Biochemist: The target is an acyl-CoA N-acyltransferase from Akkermansia glycaniphila, and the binder is a 71-residue minibinder.
Target sequence: MLISAARHRDIPALLELAESVRDSFPDYDEADYSRTFRRNIGRGSVLCIRSGATIAAALIYSPSHAAIGYLAVRHTIRRQGLGTALMRAAMESLGHTRPIYLHALRKNDEPGGSLHSFYTSLGFTPAQEETIEGIPYLRWIRHPQAMDAEHT
Starting binder sequence: MPDRFAPFENAEALIEWLDAMMLSPESQYRLAGQAMEERPDDPRLVRRLARYRAELREWIREQERRRRRRR

This is the structural model for those sequences.
Amino acid sequence: MLISAARHRDIPALLELAESVRDSFPDYDEADYSRTFRRNIGRGSVLCIRSGATIAAALIYSPSHAAIGYLAVRHTIRRQGLGTALMRAAMESLGHTRPIYLHALRKNDEPGGSLHSFYTSLGFTPAQEETIEGIPYLRWIRHPQAMDAEHT
Amino acid sequence: MPDRFAPFENAEALIEWLDAMMLSPESQYRLAGQAMEERPDDPRLVRRLARYRAELREWIREQERRRRRRR
């Protein structure tokens, strides 16, 4: 699978992907999503995996703060490792010398569940709960690794 | 009260996090405003808050246009 940075012309396909997985997110609003994609494409922080004319998966991360803001994988191709591949590419770009943060919907975060196992397999640990727009989230943190200190 | 901004090292980190989230302009403006109360001297937050306020104004205008079309 080929991971590449999204471009402005990819926004219609990104919106189609986001709408197709909207059941996994609190609210879908095309204008809000378009604005966020456009902003992050302009700073090079949207990664995607293309499949023909469509986008199979996409991720938004913060380049100066180690945060993952959005991850979507098309429902029909889940469990083919696309989410893992995007996460590893983002984490590699962010490095291992600082913590990496993400927020997962609390309703989808059950001990032993597939989402919980997904983040733990990538080295994240659960942290504190936060409520954003009245919706409970669990913050996850990937702590800095000692191997980065070895290379300095 | 909880310090929801404690993990962020600086204003740039908070701004980058807000930019990467799928949030409404109203939410972005509110969260940036809360950060301004904790770090009022940070010119990056002042600049970012002005941008979010502009986006919120446009969002409100779009909601008003949508209501008129429904009538």
The structures are computer models, and whether each change helps, hurts or leaves binding alone is likewise a computed judgment, not a measurement. Take the first mutant, A13E, on the binder's helix 1. How does it fare?

Structural biologist: It ranks lower than the parent sequence, which stays unchanged. A13 rests against the target's loop residue H65, and E13 still does. The longer, charged side chain gains no new partner of its own, but the contacts don't really explain the drop.

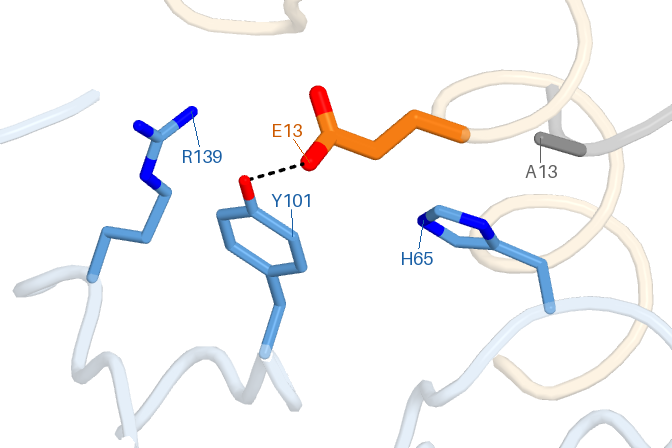
Close-up of A13E, old side chain gray and new one orange, with the target's H65, Y101 and R139 in blue. The close-ups each come from a single predicted structure, whose polar contacts are dashed; only those that persist from model to model count as bonds in the text.

Biochemist: Next is a double mutant, F8H with A20T. Position 8 is in the N-terminal loop and position 20 in helix 1.

Structural biologist: It ranks about level with the parent sequence, so neither substitution is kept. F8 only grazes the target's H65, and H8 has no lasting contact. A20 sits lightly among several target residues, while T20 makes firmer contact with I60, Y61 and S62. Meanwhile the binder's P7 loses Y101 and R139. These gains and losses may offset each other.

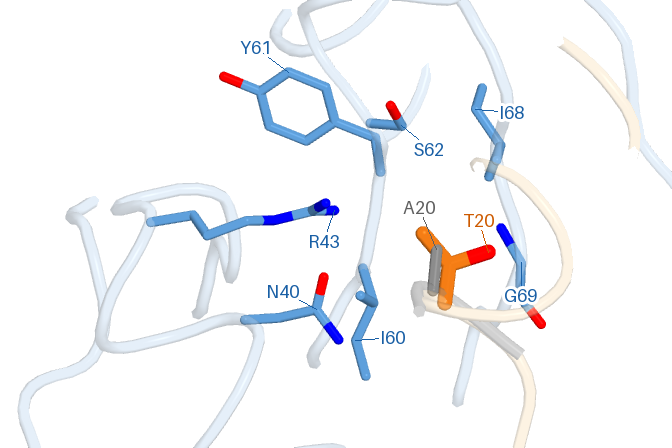
Close-up of A20T, with the target's N40, R43, I60, Y61, S62, I68 and G69 drawn.

Biochemist: What does E16L do, further back on helix 1?

Structural biologist: The modelled interface deteriorates, and E16 stays. In the parent sequence, E16 forms a salt bridge with the target's R43 and hydrogen bonds to S62 and S64. The model doesn't place L16 reliably, but leucine has neither charge nor polar groups in its side chain, so losing those interactions probably hurts.

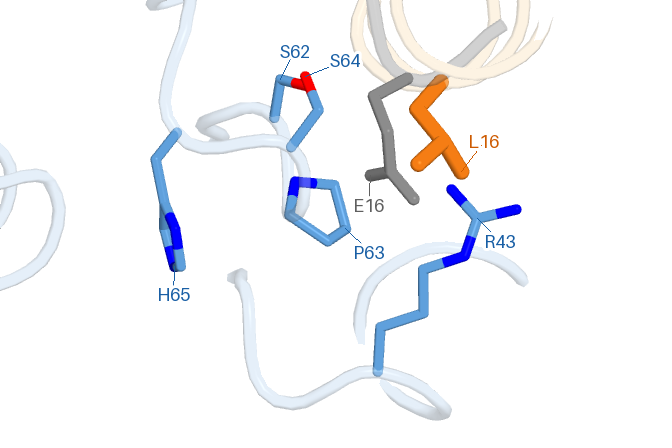
Close-up of E16L, with the target's R43, S62, P63, S64 and H65 drawn.

Biochemist: Now E12R on helix 1 together with P25I at the start of helix 2?

Structural biologist: This mutant ranks far lower, and the parent sequence stands. E12 is only marginally near the target's S64, whereas P25 lies against R35. Neither new side chain has a dependable position in the model, so the contacts can't say which substitution does the damage.

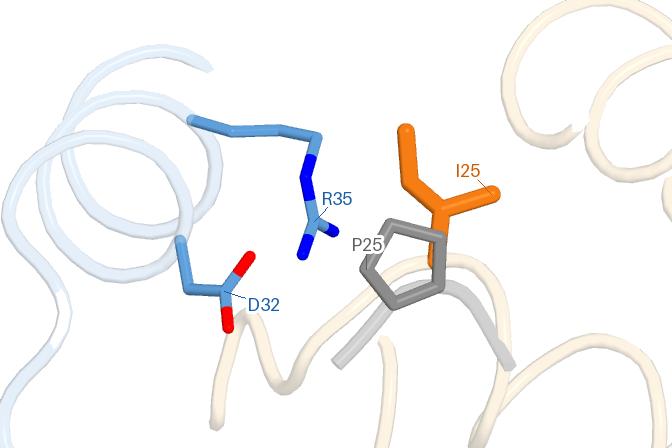
Close-up of P25I, with the variant laid onto the earlier design's pose and the target's D32 and R35 drawn.

Biochemist: Consider M22Q, in the loop after helix 1.

Structural biologist: It is predicted to diminish binding, so M22 remains. M22 nestles among the target's Y33, T36, F37 and Y70, a largely aromatic setting. Q22 has no reliable modelled placement. A likely reason for the loss is that a polar amide suits such surroundings less well than methionine's greasy chain.

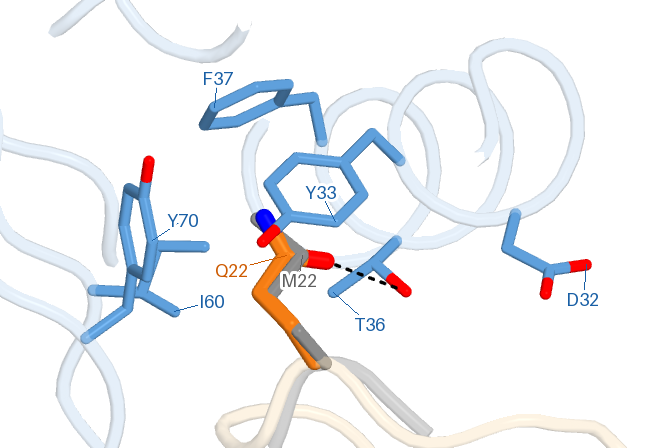
Close-up of M22Q, with the target's D32, Y33, T36, F37, I60 and Y70 drawn.

Biochemist: And M22A, paired with R4Q in the N-terminal loop?

Structural biologist: That pair also ranks lower and is dropped. R4 has only a faint contact with the target's E130 and R139, while M22 fills the aromatic site just described. Alanine is nonpolar but much shorter, so it probably fills that site poorly. Still, R4Q came along with it, and neither new residue is placed with confidence.

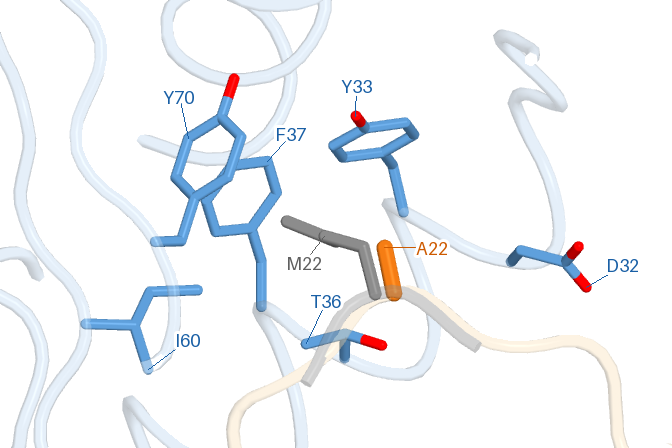
Close-up of M22A, with the target's D32, Y33, T36, F37, I60 and Y70 drawn.

Biochemist: What about A13G plus A20E, both on helix 1?

Structural biologist: The modelled interaction gets weaker, and both alanines stay. A13 touches the target's H65; A20 lies close to T36, N40, I60, Y61 and their neighbors. The new residues can't be positioned with confidence. A larger, charged side chain may be hard to fit at position 20, but the trial doesn't separate it from A13G.

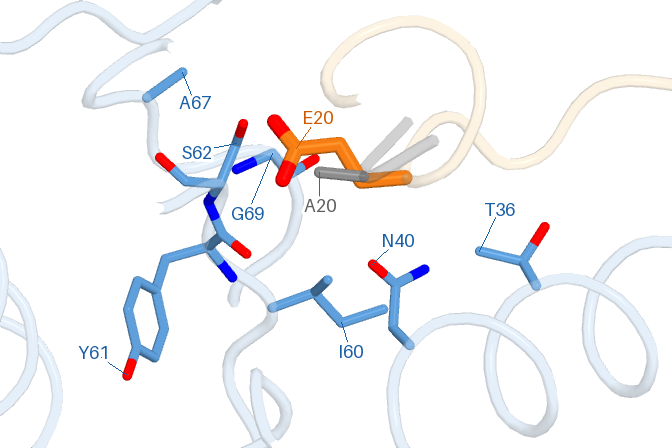
Close-up of A20E, with the target's T36, N40, I60, Y61, S62, A67 and G69 drawn.

Biochemist: Then L23F in the loop, combined with Q28L on helix 2?

Structural biologist: Predicted binding is essentially unchanged, and the parent sequence is retained. L23 offers the target's R35 a backbone hydrogen bond; F23 instead lays its ring against I132. Q28 hydrogen-bonds to R35, but L28 cannot do so through its side chain and comes only loosely near R39. One substitution may be offsetting the other.

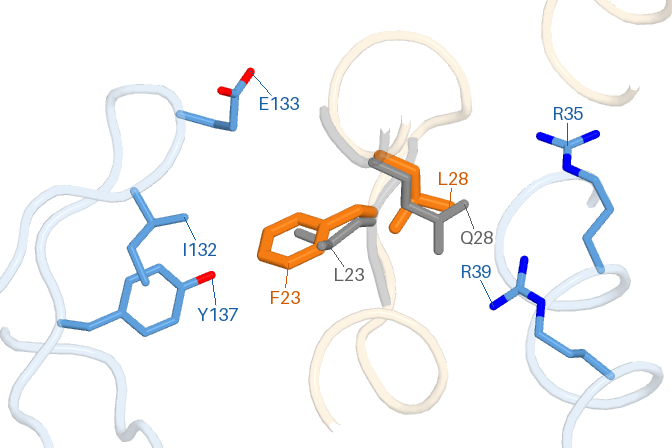
Close-up of L23F and Q28L, with the target's R35, R39, I132, E133 and Y137 drawn.

Biochemist: How does L23F do alone?

Structural biologist: It ranks higher, and F23 joins the parent sequence. F23 again meets the target's I132, and the binder's R30 now lies against E133. The added nonpolar contact with I132 plausibly outweighs the lost backbone hydrogen bond to R35. Set beside the previous mutant, this suggests that Q28L carries a cost.

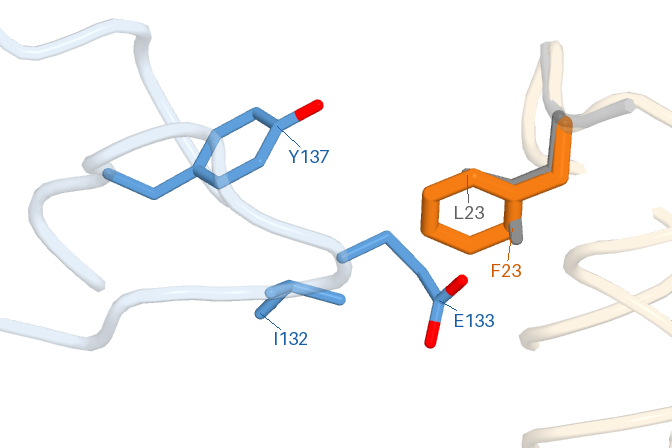
Close-up of L23F, with the target's I132, E133 and Y137 drawn.

Biochemist: With F23 in place, try P7R in the N-terminal loop and E16M on helix 1.

Structural biologist: The pair ranks lower, so P7 and E16 stay. P7 touches the target's Y101 and R139. R7 gains a salt bridge with E130 but also brings its positive charge near that of R139. M16 keeps contact with H65 but loses E16's salt bridge to R43. Either change could contribute, and the trial can't apportion the blame.

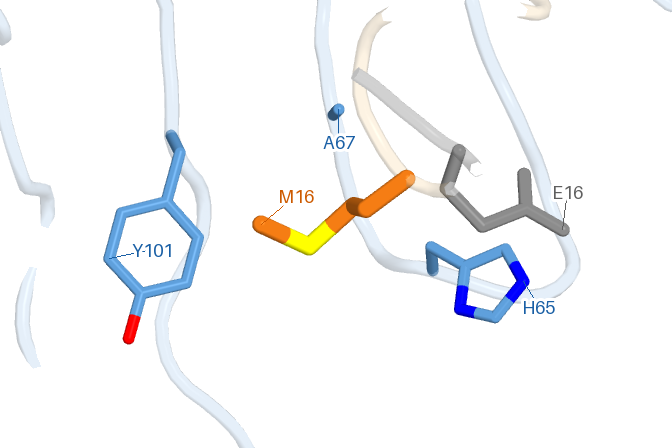
Close-up of E16M, with the old binder laid onto the new pose and the target's H65, A67 and Y101 drawn.

Biochemist: What if position 7 becomes acidic, as P7E, alongside P25R on helix 2?

Structural biologist: The modelled interface improves greatly, and both substitutions enter the parent sequence. E7 forms a salt bridge with the target's R139 and a hydrogen bond to H65, while R25 forms a salt bridge with D32. Opposite charges now meet at both positions, which probably helps, though the credit can't yet be divided. E16 shifts too, giving up its salt bridge with R43 while hydrogen-bonding to S62 and S64.

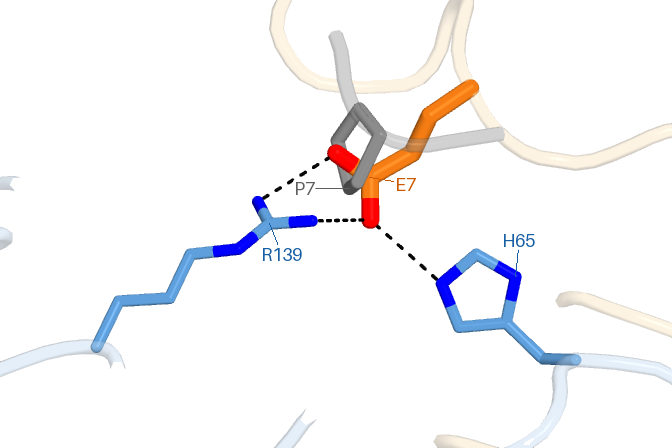
Close-up of P7E, with the old binder laid onto the new pose and the target's H65 and R139 drawn.

Biochemist: Next, D19M on helix 1 with S24A in the following loop?

Structural biologist: It ranks about the same, so neither is adopted. D19 holds salt bridges with the target's R39 and R43. M19 loses both, but touches T36 and R39 and keeps the backbone hydrogen bond to N40. S24 and A24 are both peripheral. Elsewhere, the binder's E55 gains a salt bridge with R35, which may compensate in part.

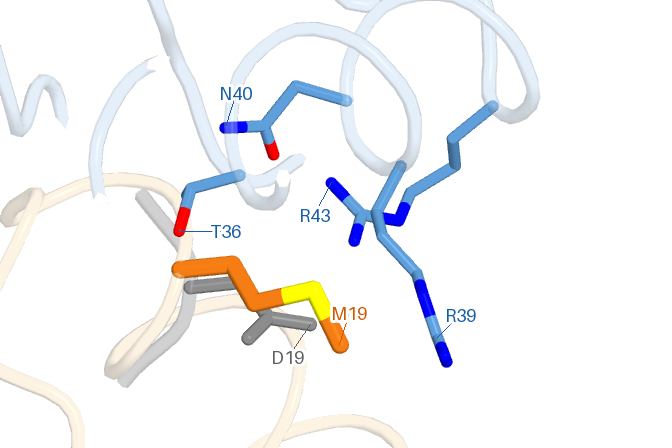
Close-up of D19M, with the target's T36, R39, N40 and R43 drawn.

Biochemist: R67M is near the far end of helix 3. Does it matter?

Structural biologist: It ranks lower, and R67 stays. Neither R67 nor M67 has a lasting contact with the target. Some contacts shift elsewhere, including the loss of M21's contact with the target's Y137, but they don't clearly explain the result.

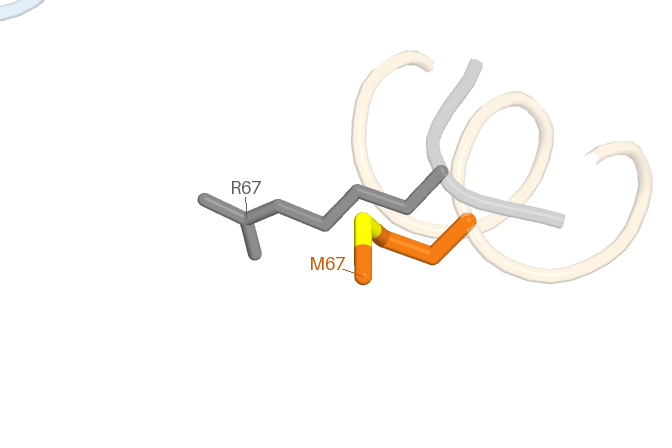
Close-up of R67M, with the old binder laid onto the new pose and no target residue near enough to be drawn.

Biochemist: Now D19E on helix 1, with R25P returning position 25 to proline?

Structural biologist: This mutant is predicted to boost binding, and E19 and P25 are carried forward. E19 keeps the salt bridges with the target's R39 and R43 and also reaches T36. P25 still touches D32 but gives up R25's salt bridge, so that charge pair appears dispensable here. The binder's W59 gains a hydrogen bond to D32. The contacts don't show which substitution brings the gain.

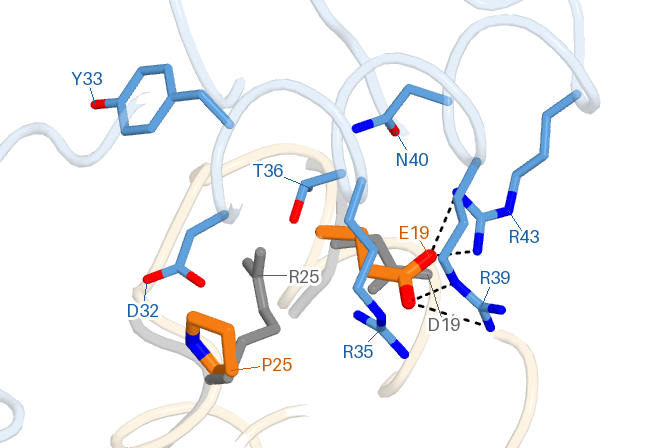
Close-up of D19E and R25P, with the target's D32, Y33, R35, T36, R39, N40 and R43 drawn.

Biochemist: Then W17Y on helix 1 and R30S on helix 2?

Structural biologist: The ranking hardly moves, and W17 and R30 remain. W17 lies against the target's H65 and I132; Y17 keeps H65, reaches A67 and hydrogen-bonds to H103. R30's salt bridge with E133 gives way to a hydrogen bond from S30. Each new residue finds substitute contacts, which may be why little changes.

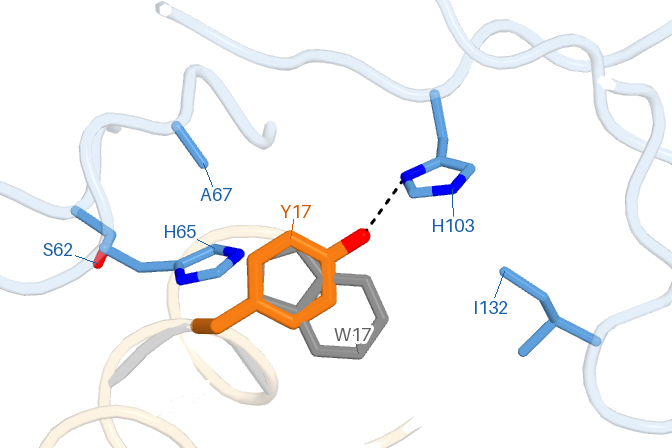
Close-up of W17Y, with the target's S62, H65, A67, H103 and I132 drawn.

Biochemist: And A20Q on helix 1 with Q28A on helix 2?

Structural biologist: It ranks far lower, and the parent sequence is kept. A20 sits against the target's I60 and Y61, with a backbone-to-backbone hydrogen bond to Y70. Q28 is only lightly involved, near R35 and T36. Neither replacement is placed dependably. Glutamine's bulk at position 20 is a plausible culprit, though Q28A may contribute.

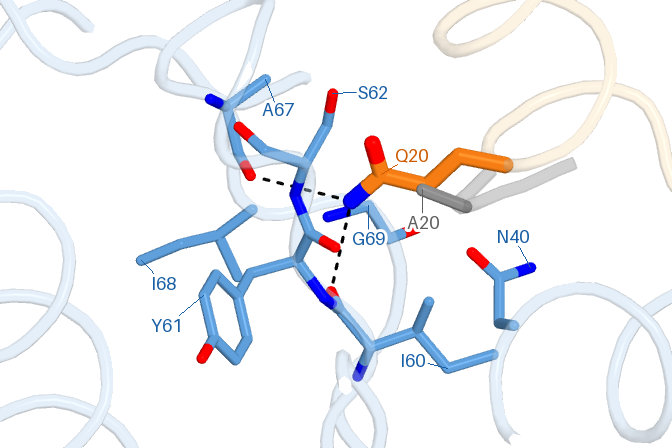
Close-up of A20Q, with the target's N40, I60, Y61, S62, A67, I68 and G69 drawn.

Biochemist: Which sequence comes out best overall?

Structural biologist: The parent sequence as it now stands, carrying P7E, D19E and L23F relative to the start. It ranks far higher than the starting design.
Final binder sequence: MPDRFAEFENAEALIEWLEAMMFSPESQYRLAGQAMEERPDDPRLVRRLARYRAELREWIREQERRRRRRR

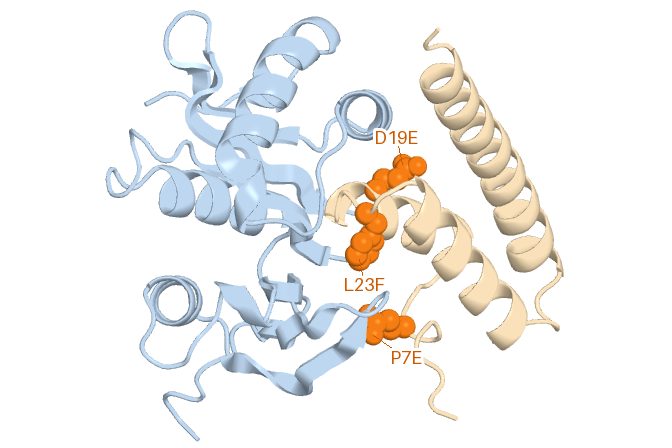
The whole final complex, target pale blue and binder pale orange, with side chains that differ from the start shown as orange spheres.

Biochemist: So what does this target want from a binder?

Structural biologist: The predictions favor a nonpolar core flanked by acidic side chains. At position 22, keep methionine among the target's Y33, T36, F37 and Y70; polar glutamine ranks lower, as does small alanine, though alanine was tested alongside R4Q. At position 20, stay small against I60 and Y61: threonine is tolerated, while the mutants with glutamate or glutamine rank lower, each with a second substitution. At position 23, phenylalanine against I132 is the clearest single gain.

Acids suit the target's basic residues. Glutamate at position 7 can pair with R139, and the mutant with arginine there ranks lower. Glutamate at 16 serves R43, S62 and S64 better than leucine, and probably better than methionine. At 19, glutamate pairs with R39 and R43, but the methionine mutant holds level, so the charge may not be essential.

Some positions look flexible: the mutant with tyrosine at 17 and serine at 30 holds its rank. Proline at 25 is sufficient, and arginine there isn't required. Avoid glutamate at 13, and don't assume that residues away from the interface are free to change: R67M ranks lower without a clear contact-based reason.